Q: The starting design is a 73-residue minibinder against ribonuclease H from Solibacter usitatus.

Target: MKKVQLITDGACLGNPGPGGWSAILRFEEQKKELWGCEKQTTNNRMELTAAIEGLRALREKCQVEVVTDSEYVLKGITTWIDGWKRKGWMTAAKKPVINQDLWKLLDEQVNRHQATWTWTKGHASHADNNRCDELATRAAREQSKS

Starting binder: RWRAVGAHAKDEADLRRKGARLRASLGRDVRLYFTPSGIIFEPDGPPLTRREVKRANDQLSLIFDPPVDLIRE

Backbone model:
């Protein structure tokens, strides 16, 4: 089973507003950069999308270390999601879980691999996270010009 | 101003406690209050930067019944 590192980031100019996402996949000496944008979105949706698209790009089952600077994504996928699935995607306040469309997609992608999750502080010493921020922010800026 | 979509608080006292936690973690004054459309988040002082919005989204989700999304009105 291949060992892959997936580094992700999302950005949004205004919230809601034009957004971008990015992912870097590393396997041995190989690196692949992915990114995309959306006209009207939120930062949390872009953070989720980055992880979804990064995992989706893998053609086979891998052992994946997913690196994110989003505590929202980290806590959701490692802690909150089990409760949401048991409760039919309703919060304790009896409201639909926001962004559940993307949470379901992320759960599906995670289950296709052996994923572990690592948090990193954004725009600090992690070079790949800084590169992801550049790509995601650039994508969002280019979308806002359209 | 911003709306904290998905946020819930039992009553005014609960909202004040959650607000105090949020102010402490963000290091700047913000106000949380009930409206008919939900809970409003209003920062005092200069507008939130993109990084501050991202930080606030994370902290709101940790403090309230997740998930929460901070949406500009």
């Amino acid at each position: 089973m291949k060992k892959v590192q997936l580094i992700t980031d999302g950005a949004c100019l205004g919230n809601p507003g034009p957004g971008g996402w990015s992912a870097i996949l590393r396997f041995e000496e190989q690196k692949k950069e992915l990114w995309g944008c959306e006209k009207q979105t939120t930062n949390n949706r872009m953070e989720l999308t980055a992880a979804i698209e990064g995992l989706r790009a893998l053609r086979e089952k891998c052992q994946v270390e997913v690196v994110t600077d989003s505590e929202y994504v980290l806590k959701g996928i490692t802690t909150w999601i089990d409760g949401w699935k048991r409760k039919g995607w309703m919060t304790a306040a009896k409201k639909p879980v926001i962004n559940q469309d993307l949470w379901k997609l992320l759960d599906e992608q995670v289950n296709r691999h052996q994923a572990t999750w690592t948090w990193t502080k954004g725009h600090a010493s992690h070079a790949d996270n800084n590169r992801c921020d550049e790509l995601a922010t650039r994508a969002a800026r280019e979308q806002s010009k359209s | 101003r911003w709306r904290a979509v998905g946020a819930h608080a039992k009553d005014e006292a609960d909202l004040r406690r959650k607000g105090a936690r949020l102010r402490a973690s963000l290091g700047r004054d913000v106000r949380l209050y009930f409206t008919p459309s939900g809970i409003i988040f209003e920062p005092d002082g200069p507008p939130l930067t993109r990084r501050e919005v991202k930080r606030a989204n994370d902290q709101l989700s940790l403090i309230f019944d997740p998930p929460v999304d901070l949406i500009r009105e």

How does it sit?

A: Every structure and binding effect here is a computer prediction, not a measurement. The binder's second helix lies along the target, with its Lys54 forming salt bridges to target Asp9, Glu47 and Asp69. In the following loop, binder Pro67 nestles against target Tyr72 and Trp84. The binder's last strand then runs beside target Asn15 and Pro16.

Q: The first round changes binder Asp14 to Glu, Asn57 to Ser and Leu62 to Phe. True or false: this binds less tightly than the start.

A: False; it is predicted to bind far more tightly, and all three changes carry forward. Binder Asn57 rested against target Asn44, whereas Ser57 makes a backbone hydrogen bond to it. Phe62, like the leucine, lies against target Glu71 and Lys75, and position 14 has no lasting contact. This round alone cannot divide the credit.

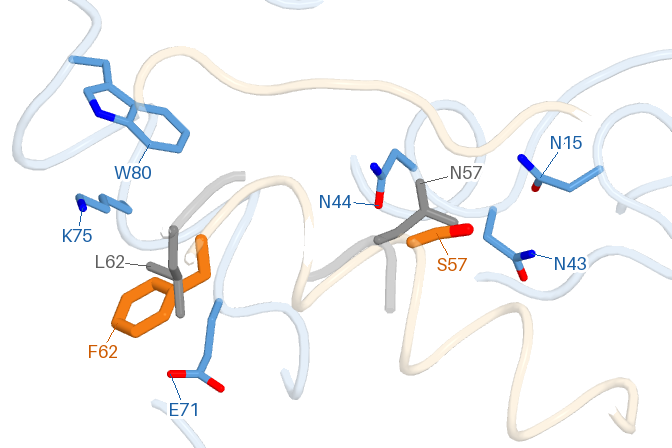
Binder Leu62 to Phe and Asn57 to Ser, with old side chains gray, new ones orange, and target residues including Asn44, Glu71 and Lys75 blue. Each close-up shows one of several predicted models, with close polar atoms joined by dashes; a bond that most other predictions lack is treated as absent in the text.

Q: I need to at least match the best design so far. Does Ile71 to Val clear that bar?

A: No, it is predicted to fall short. Binder Ile71 leans on target Pro16, while valine, a carbon smaller, only grazes Pro16 and Asn15. The extra nonpolar reach probably matters.

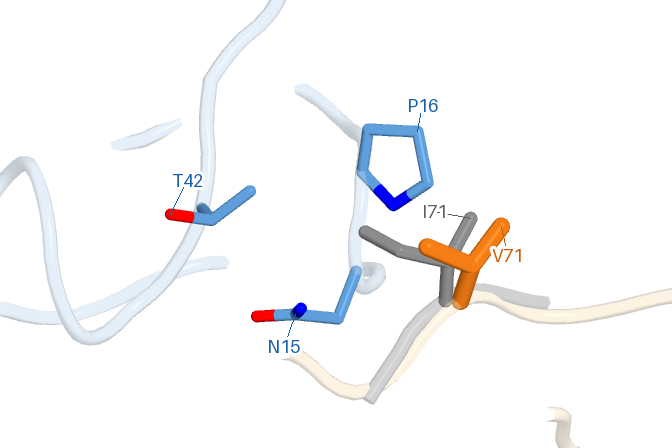
Binder Ile71 to Val, with target Asn15, Pro16 and Thr42.

Q: True or false: His8 to Tyr, Ser57 to Asn and Phe62 to Leu would cost some binding.

A: True, the predicted loss is large. Binder Tyr8 gains contact with target Ala93, Asn57 hydrogen-bonds to target Asn44 in place of serine's backbone bond, and Leu62 keeps the phenylalanine's partners. Binder Arg55 loses its salt bridge to target Glu71. Undoing two earlier changes may be responsible, but neither is isolated here.

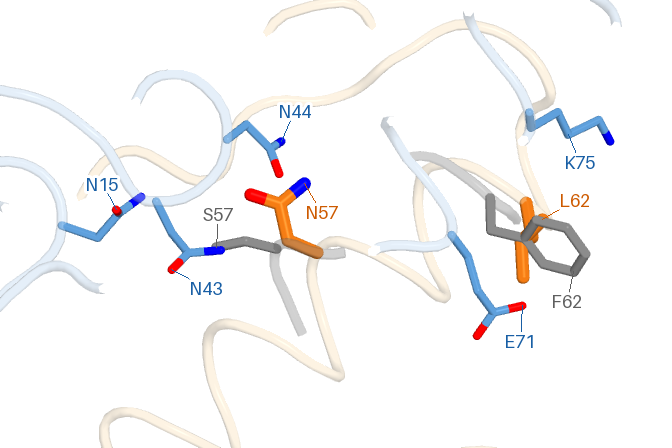
Binder Phe62 to Leu and Ser57 to Asn, with target Asn44, Glu71 and Lys75.

Q: Would ordering Phe34 to Leu, Pro36 to Asp and Ala56 to Val give me a better binder?

A: No, a worse one is predicted. None of these positions holds a target contact before or after, yet binder Trp2 and Val53 leave target Asn15, and binder Lys54 loses target Asp9. The changes may shift the binder's fold or seating.

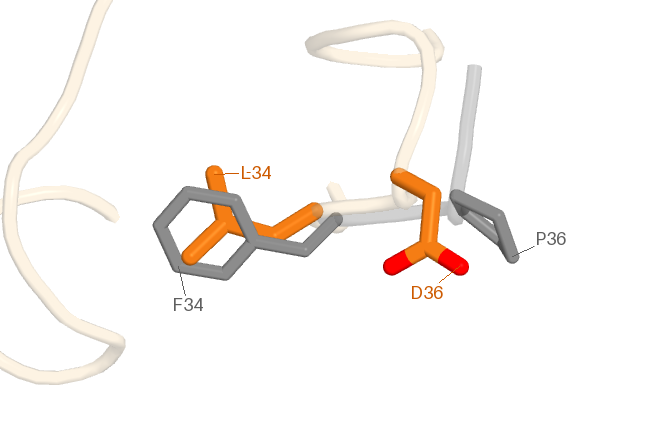
Binder Phe34 to Leu and Pro36 to Asp, with the old binder overlaid on the new pose and no target residue near enough to draw.

Q: Is Asp65 to Leu stronger or weaker than the best design so far?

A: Weaker, by prediction. Binder Asp65 only brushes target Trp80, while leucine settles against it. That looks favorable, so the contacts don't explain the loss.

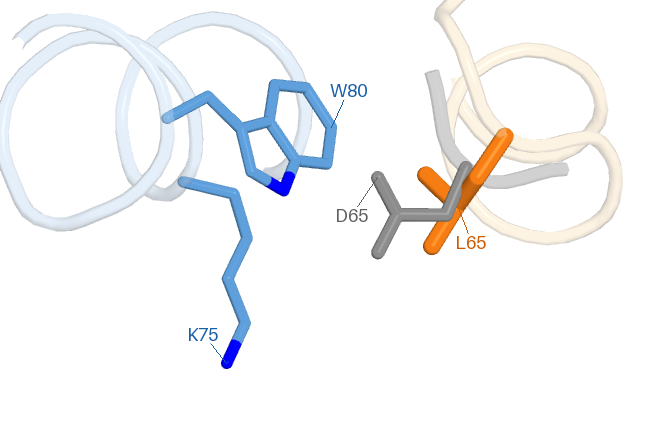
Binder Asp65 to Leu, with target Lys75 and Trp80.

Q: Suppose someone changes Lys54 to His, Gln59 to Asn and Pro66 to Tyr. Is that an upgrade?

A: No, a large predicted downgrade. Binder His54 hydrogen-bonds to target Asn43 but gives up lysine's salt bridges. Binder Asn59 lacks glutamine's hydrogen bond to target Glu71, while Tyr66 touches target Thr91 as proline did. A short, mostly neutral histidine plausibly suits the acidic cluster poorly, though the other changes may contribute.

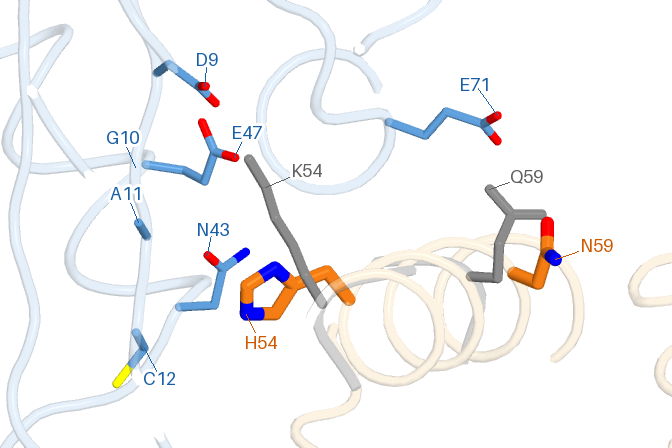
Binder Lys54 to His and Gln59 to Asn, with target Asp9, Asn43, Glu47 and Glu71.

Q: True or false: Pro67 to Asn binds less tightly than the best design so far.

A: True, far less tightly in the prediction. Binder Pro67 sits among target Tyr72, Trp80 and Trp84, and the variant cannot be placed reliably. Proline's rigid, nonpolar ring likely fits these aromatics better than a flexible, polar amide.

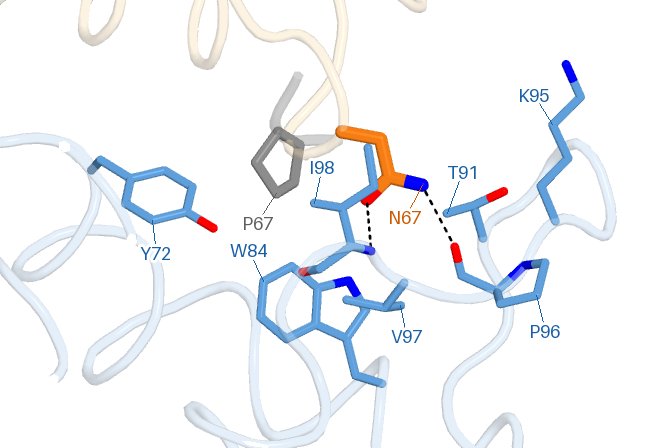
Binder Pro67 to Asn, with target Tyr72, Trp84, Val97 and Ile98.

Q: Does combining Val5 to Ala, Ser57 to Asn and Pro67 to Tyr at least match the best design so far?

A: No, predicted binding falls far short. Binder Val5 skimmed target Ile98, Ser57 bonded to target Asn44, and Pro67 occupied the aromatic patch. The new contacts are too uncertain to read. Tyrosine may be too bulky, but its effect is not separable here.

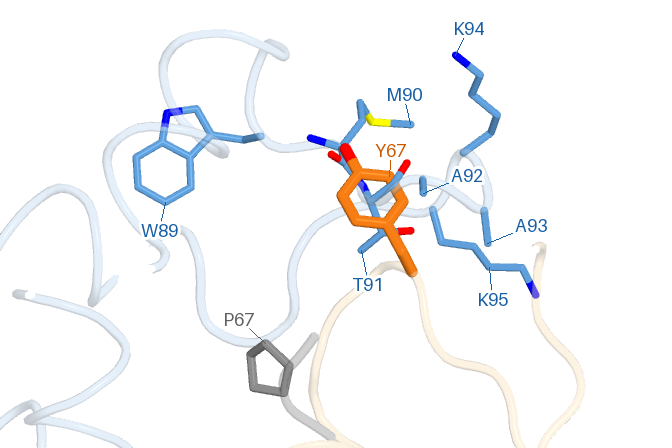
Binder Pro67 to Tyr, overlaid on the earlier design's pose, with target residues Trp89 through Lys95.

Q: True or false: Phe64 to Trp would cost some binding.

A: True, a large loss is expected. Binder Phe64 has no stable target contact, and the variant has no dependable placement, so contacts offer no explanation. The larger ring might disturb the end of the binder's second helix.

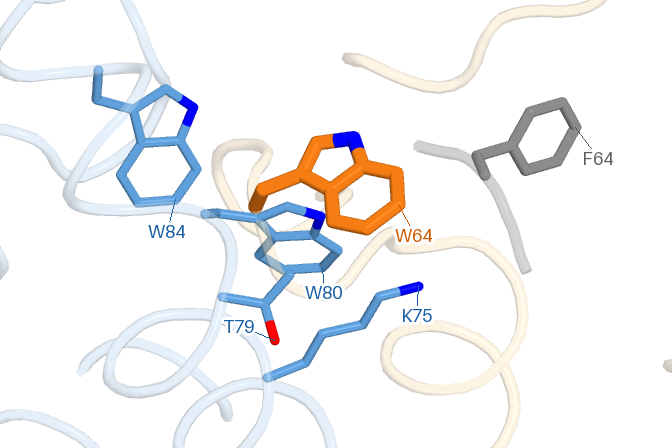
Binder Phe64 to Trp, overlaid on the earlier design's pose, with target Lys75, Trp80 and Trp84.

Q: Would ordering Gly19 to Ala give me a better binder?

A: Yes, a better one is predicted, and Ala19 carries forward. Neither residue engages the target. Alanine favors helices more than glycine does, so it may steady the binder's first helix. Elsewhere, binder Arg51 gains a hydrogen bond to target His123, and binder Ser57 loses its backbone bond to target Asn44.

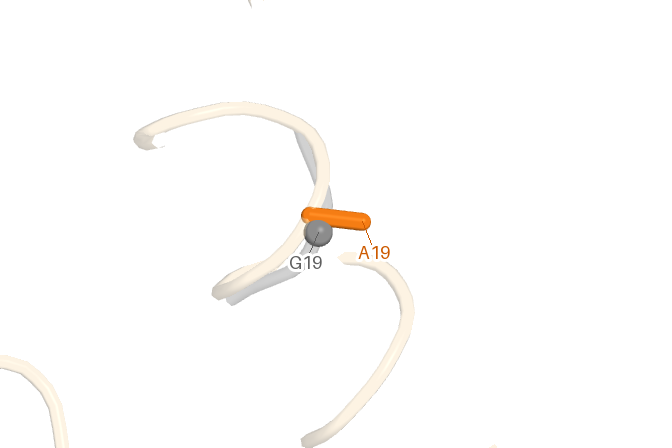
Binder Gly19 to Ala, with no target residue near enough to draw.

Q: With Ala19 in place, is Ile71 to Val stronger or weaker?

A: Far weaker, as modelled. Binder Ile71 still rests on target Pro16, and this time the valine variant finds no convincing position. Both attempts suggest that valine is too small here.

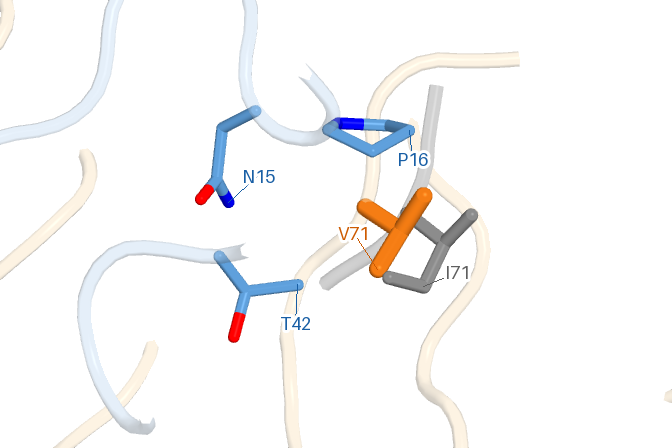
Binder Ile71 to Val, with target Asn15, Pro16 and Thr42.

Q: Suppose Val68 to Ala, Leu70 to Phe and Ile71 to Leu go in together. An upgrade?

A: No, a large computed downgrade. Binder Val68 lightly touched target Asn44 and Ile98, Leu70's backbone bonded to target Asn15, and Ile71 met target Pro16. The variant's placement is unresolved. Reshaping this stretch may spoil its fit, with no single change identifiable as the cause.

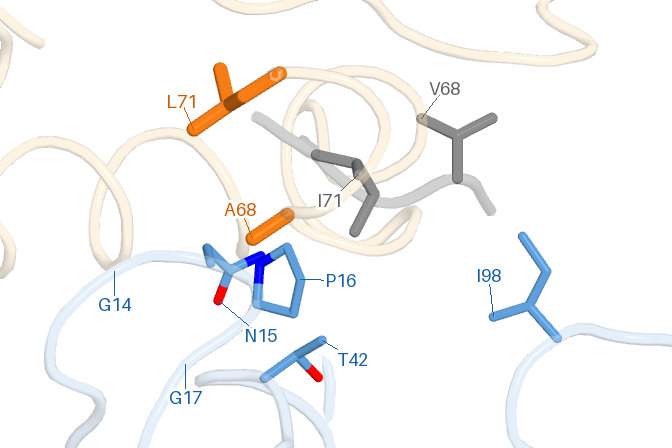
Binder Val68 to Ala and Ile71 to Leu, overlaid on the earlier design's pose, with target Asn15, Pro16 and Ile98.

Q: True or false: Asp58 to Pro binds less tightly than the best design so far.

A: True, the predicted drop is large. Binder Asp58 hydrogen-bonds to target Ser70 and the backbone of target Glu71 and Tyr72. No trustworthy complex emerges with proline, whose side chain cannot make such bonds and which tends to break helices. Either effect could be responsible.

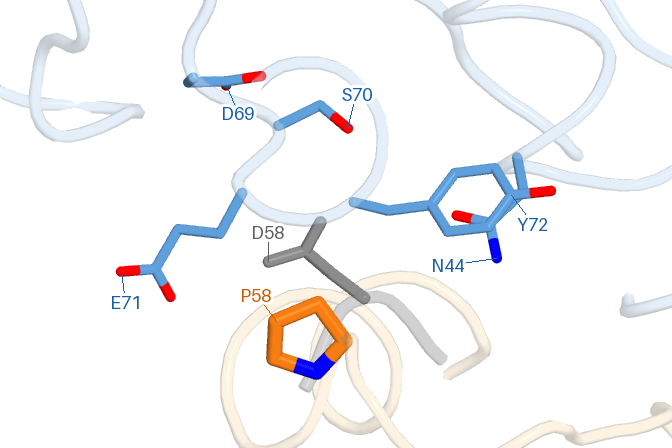
Binder Asp58 to Pro, overlaid on the earlier design's pose, with target Ser70, Glu71 and Tyr72.

Q: Does Lys54 to Gln clear the bar set by the best design so far?

A: No, it is predicted to fall far short. Binder Lys54 pairs with target Asp9, Glu47 and Asp69 and bonds to the backbone of target Gly10. With neutral glutamine, the binder has no reliable seat. This lone change suggests that the acidic cluster needs a positive partner.

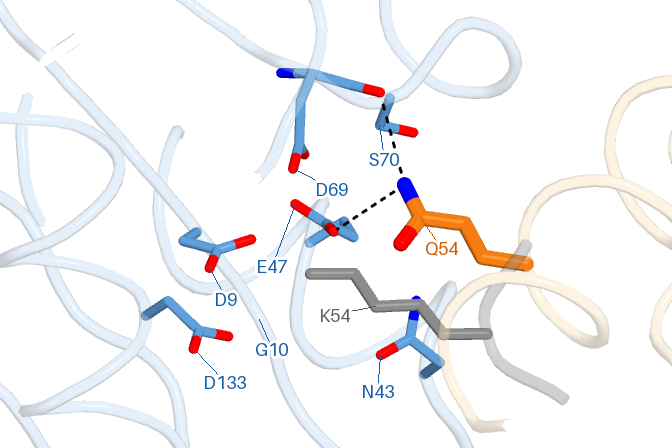
Binder Lys54 to Gln, with target Asp9, Gly10, Glu47 and Asp69.

Q: True or false: Ser57 to Asn on its own would cost some binding.

A: True, and the computed cost is large. Binder Ser57 now only grazes target Asn15 and Asn44. Asparagine gains a hydrogen bond to Asn44, but binder Asp58 and Gln59 lose theirs to target Ser70 and Glu71, respectively. The smaller serine may let the helix seat better, which would also help explain the first round's gain.

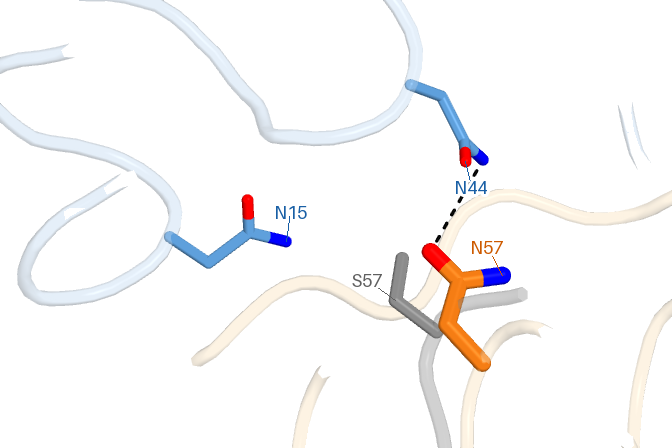
Binder Ser57 to Asn, with target Asn15 and Asn44.

Q: Would ordering Arg51 to Lys give me a better binder?

A: No, a roughly equivalent one is predicted, so arginine stays. Binder Arg51 touches and hydrogen-bonds to target His123, whereas lysine forms a salt bridge with target Asp133. One interaction seems to offset the other.

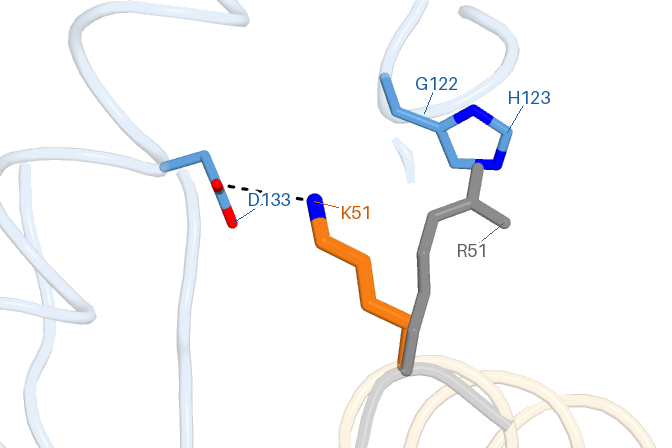
Binder Arg51 to Lys, with target Gly122, His123 and Asp133.

Q: Is Trp2 to Thr stronger or weaker than the best design so far?

A: Far weaker, by prediction. Binder Trp2 lies against target Asn15, and the variant's contacts are uncertain. The broad ring may cover Asn15, or support the binder's own strands, in a way that threonine cannot.

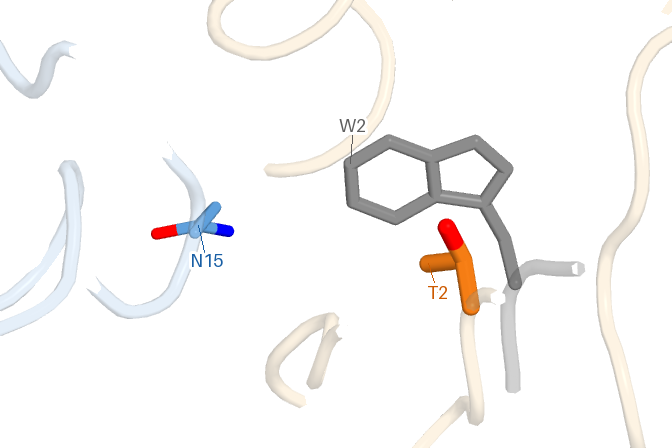
Binder Trp2 to Thr, with target Asn15.

Q: Suppose someone changes Pro66 to Glu. Is that an upgrade?

A: Yes, a predicted upgrade, and it carries forward. Binder Pro66 rested on target Thr91, while glutamate merely brushes target Trp80. Next door, however, binder Asp65 gains a salt bridge to target Lys75 and a hydrogen bond to Trp80. Replacing proline may free the loop to bring Asp65 into position.

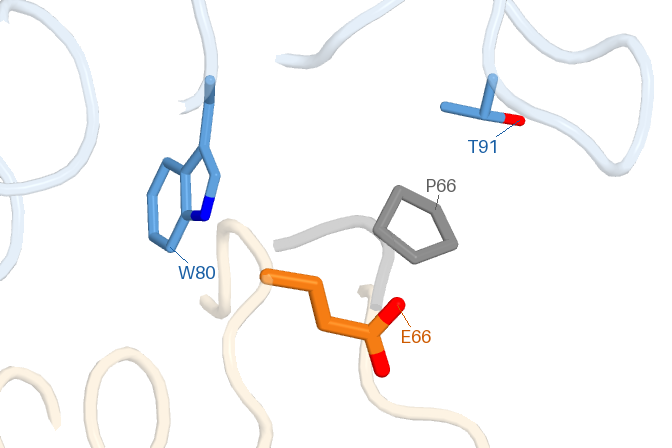
Binder Pro66 to Glu, with target Trp80 and Thr91.

Q: True or false: with Trp2 to Leu, Val53 to Ser and Ser61 to Arg, the binder holds less tightly.

A: True, far less tightly as computed. Binder Trp2 met target Asn15, Val53 skimmed target Asn15 and Asn43, and Ser61 sat against target Tyr72. The variant yields no credible arrangement. Losing tryptophan is a plausible cause, given the threonine result, but arginine might also crowd the interface.

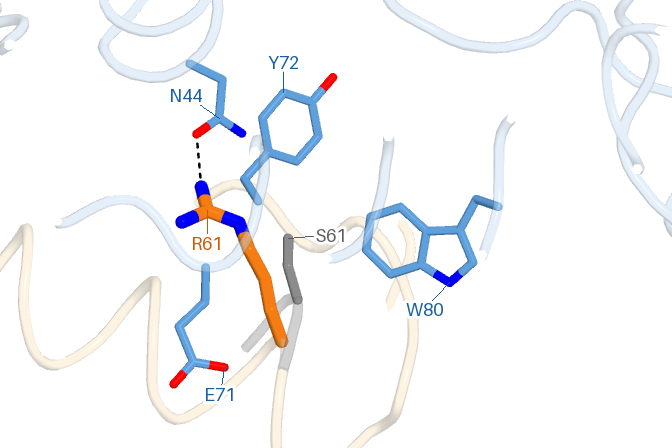
Binder Ser61 to Arg, with target Asn44, Glu71, Tyr72 and Trp80.

Q: Which design comes out best overall?

A: The one carrying Asp14 to Glu, Gly19 to Ala, Asn57 to Ser, Leu62 to Phe and Pro66 to Glu. It is predicted to bind far better than the start, with a confidently modelled interface.

Final binder: RWRAVGAHAKDEAELRRKAARLRASLGRDVRLYFTPSGIIFEPDGPPLTRREVKRASDQLSFIFDEPVDLIRE

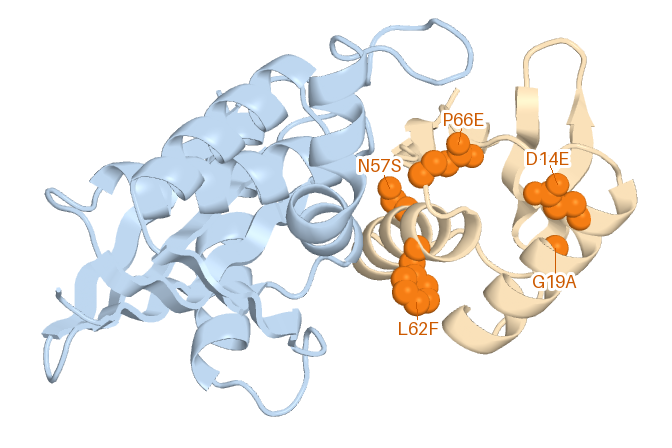
The whole final complex, with the target pale blue, the binder pale orange and side chains that differ from the start as orange spheres.

Q: What does this target want from a binder?

A: On the binder's second helix, the predictions favor a positive Lys54 for the target's acidic cluster, a small Ser57 beside target Asn44, and Asp58 hydrogen-bonding around target Ser70. Arginine and lysine do about equally well at binder position 51. Phe62 meets target Glu71, though its own contribution is never isolated.

Beyond that helix, they favor binder Pro67 against target Tyr72, Trp80 and Trp84, and an acidic Asp65 reaching target Lys75. Bulky binder Trp2 and Ile71 cover target Asn15 and Pro16, alongside backbone hydrogen bonds from the last strand. Binder Ala19 and Glu66 appear to help indirectly.

The predictions argue against neutralizing binder position 54, putting asparagine at 57 or proline at 58, replacing Pro67, shrinking 2 or 71, or enlarging Phe64. They also favor judging a new contact by its effect on the whole interface, since binder Leu65 and Asn57 each gain one locally and still lower predicted binding.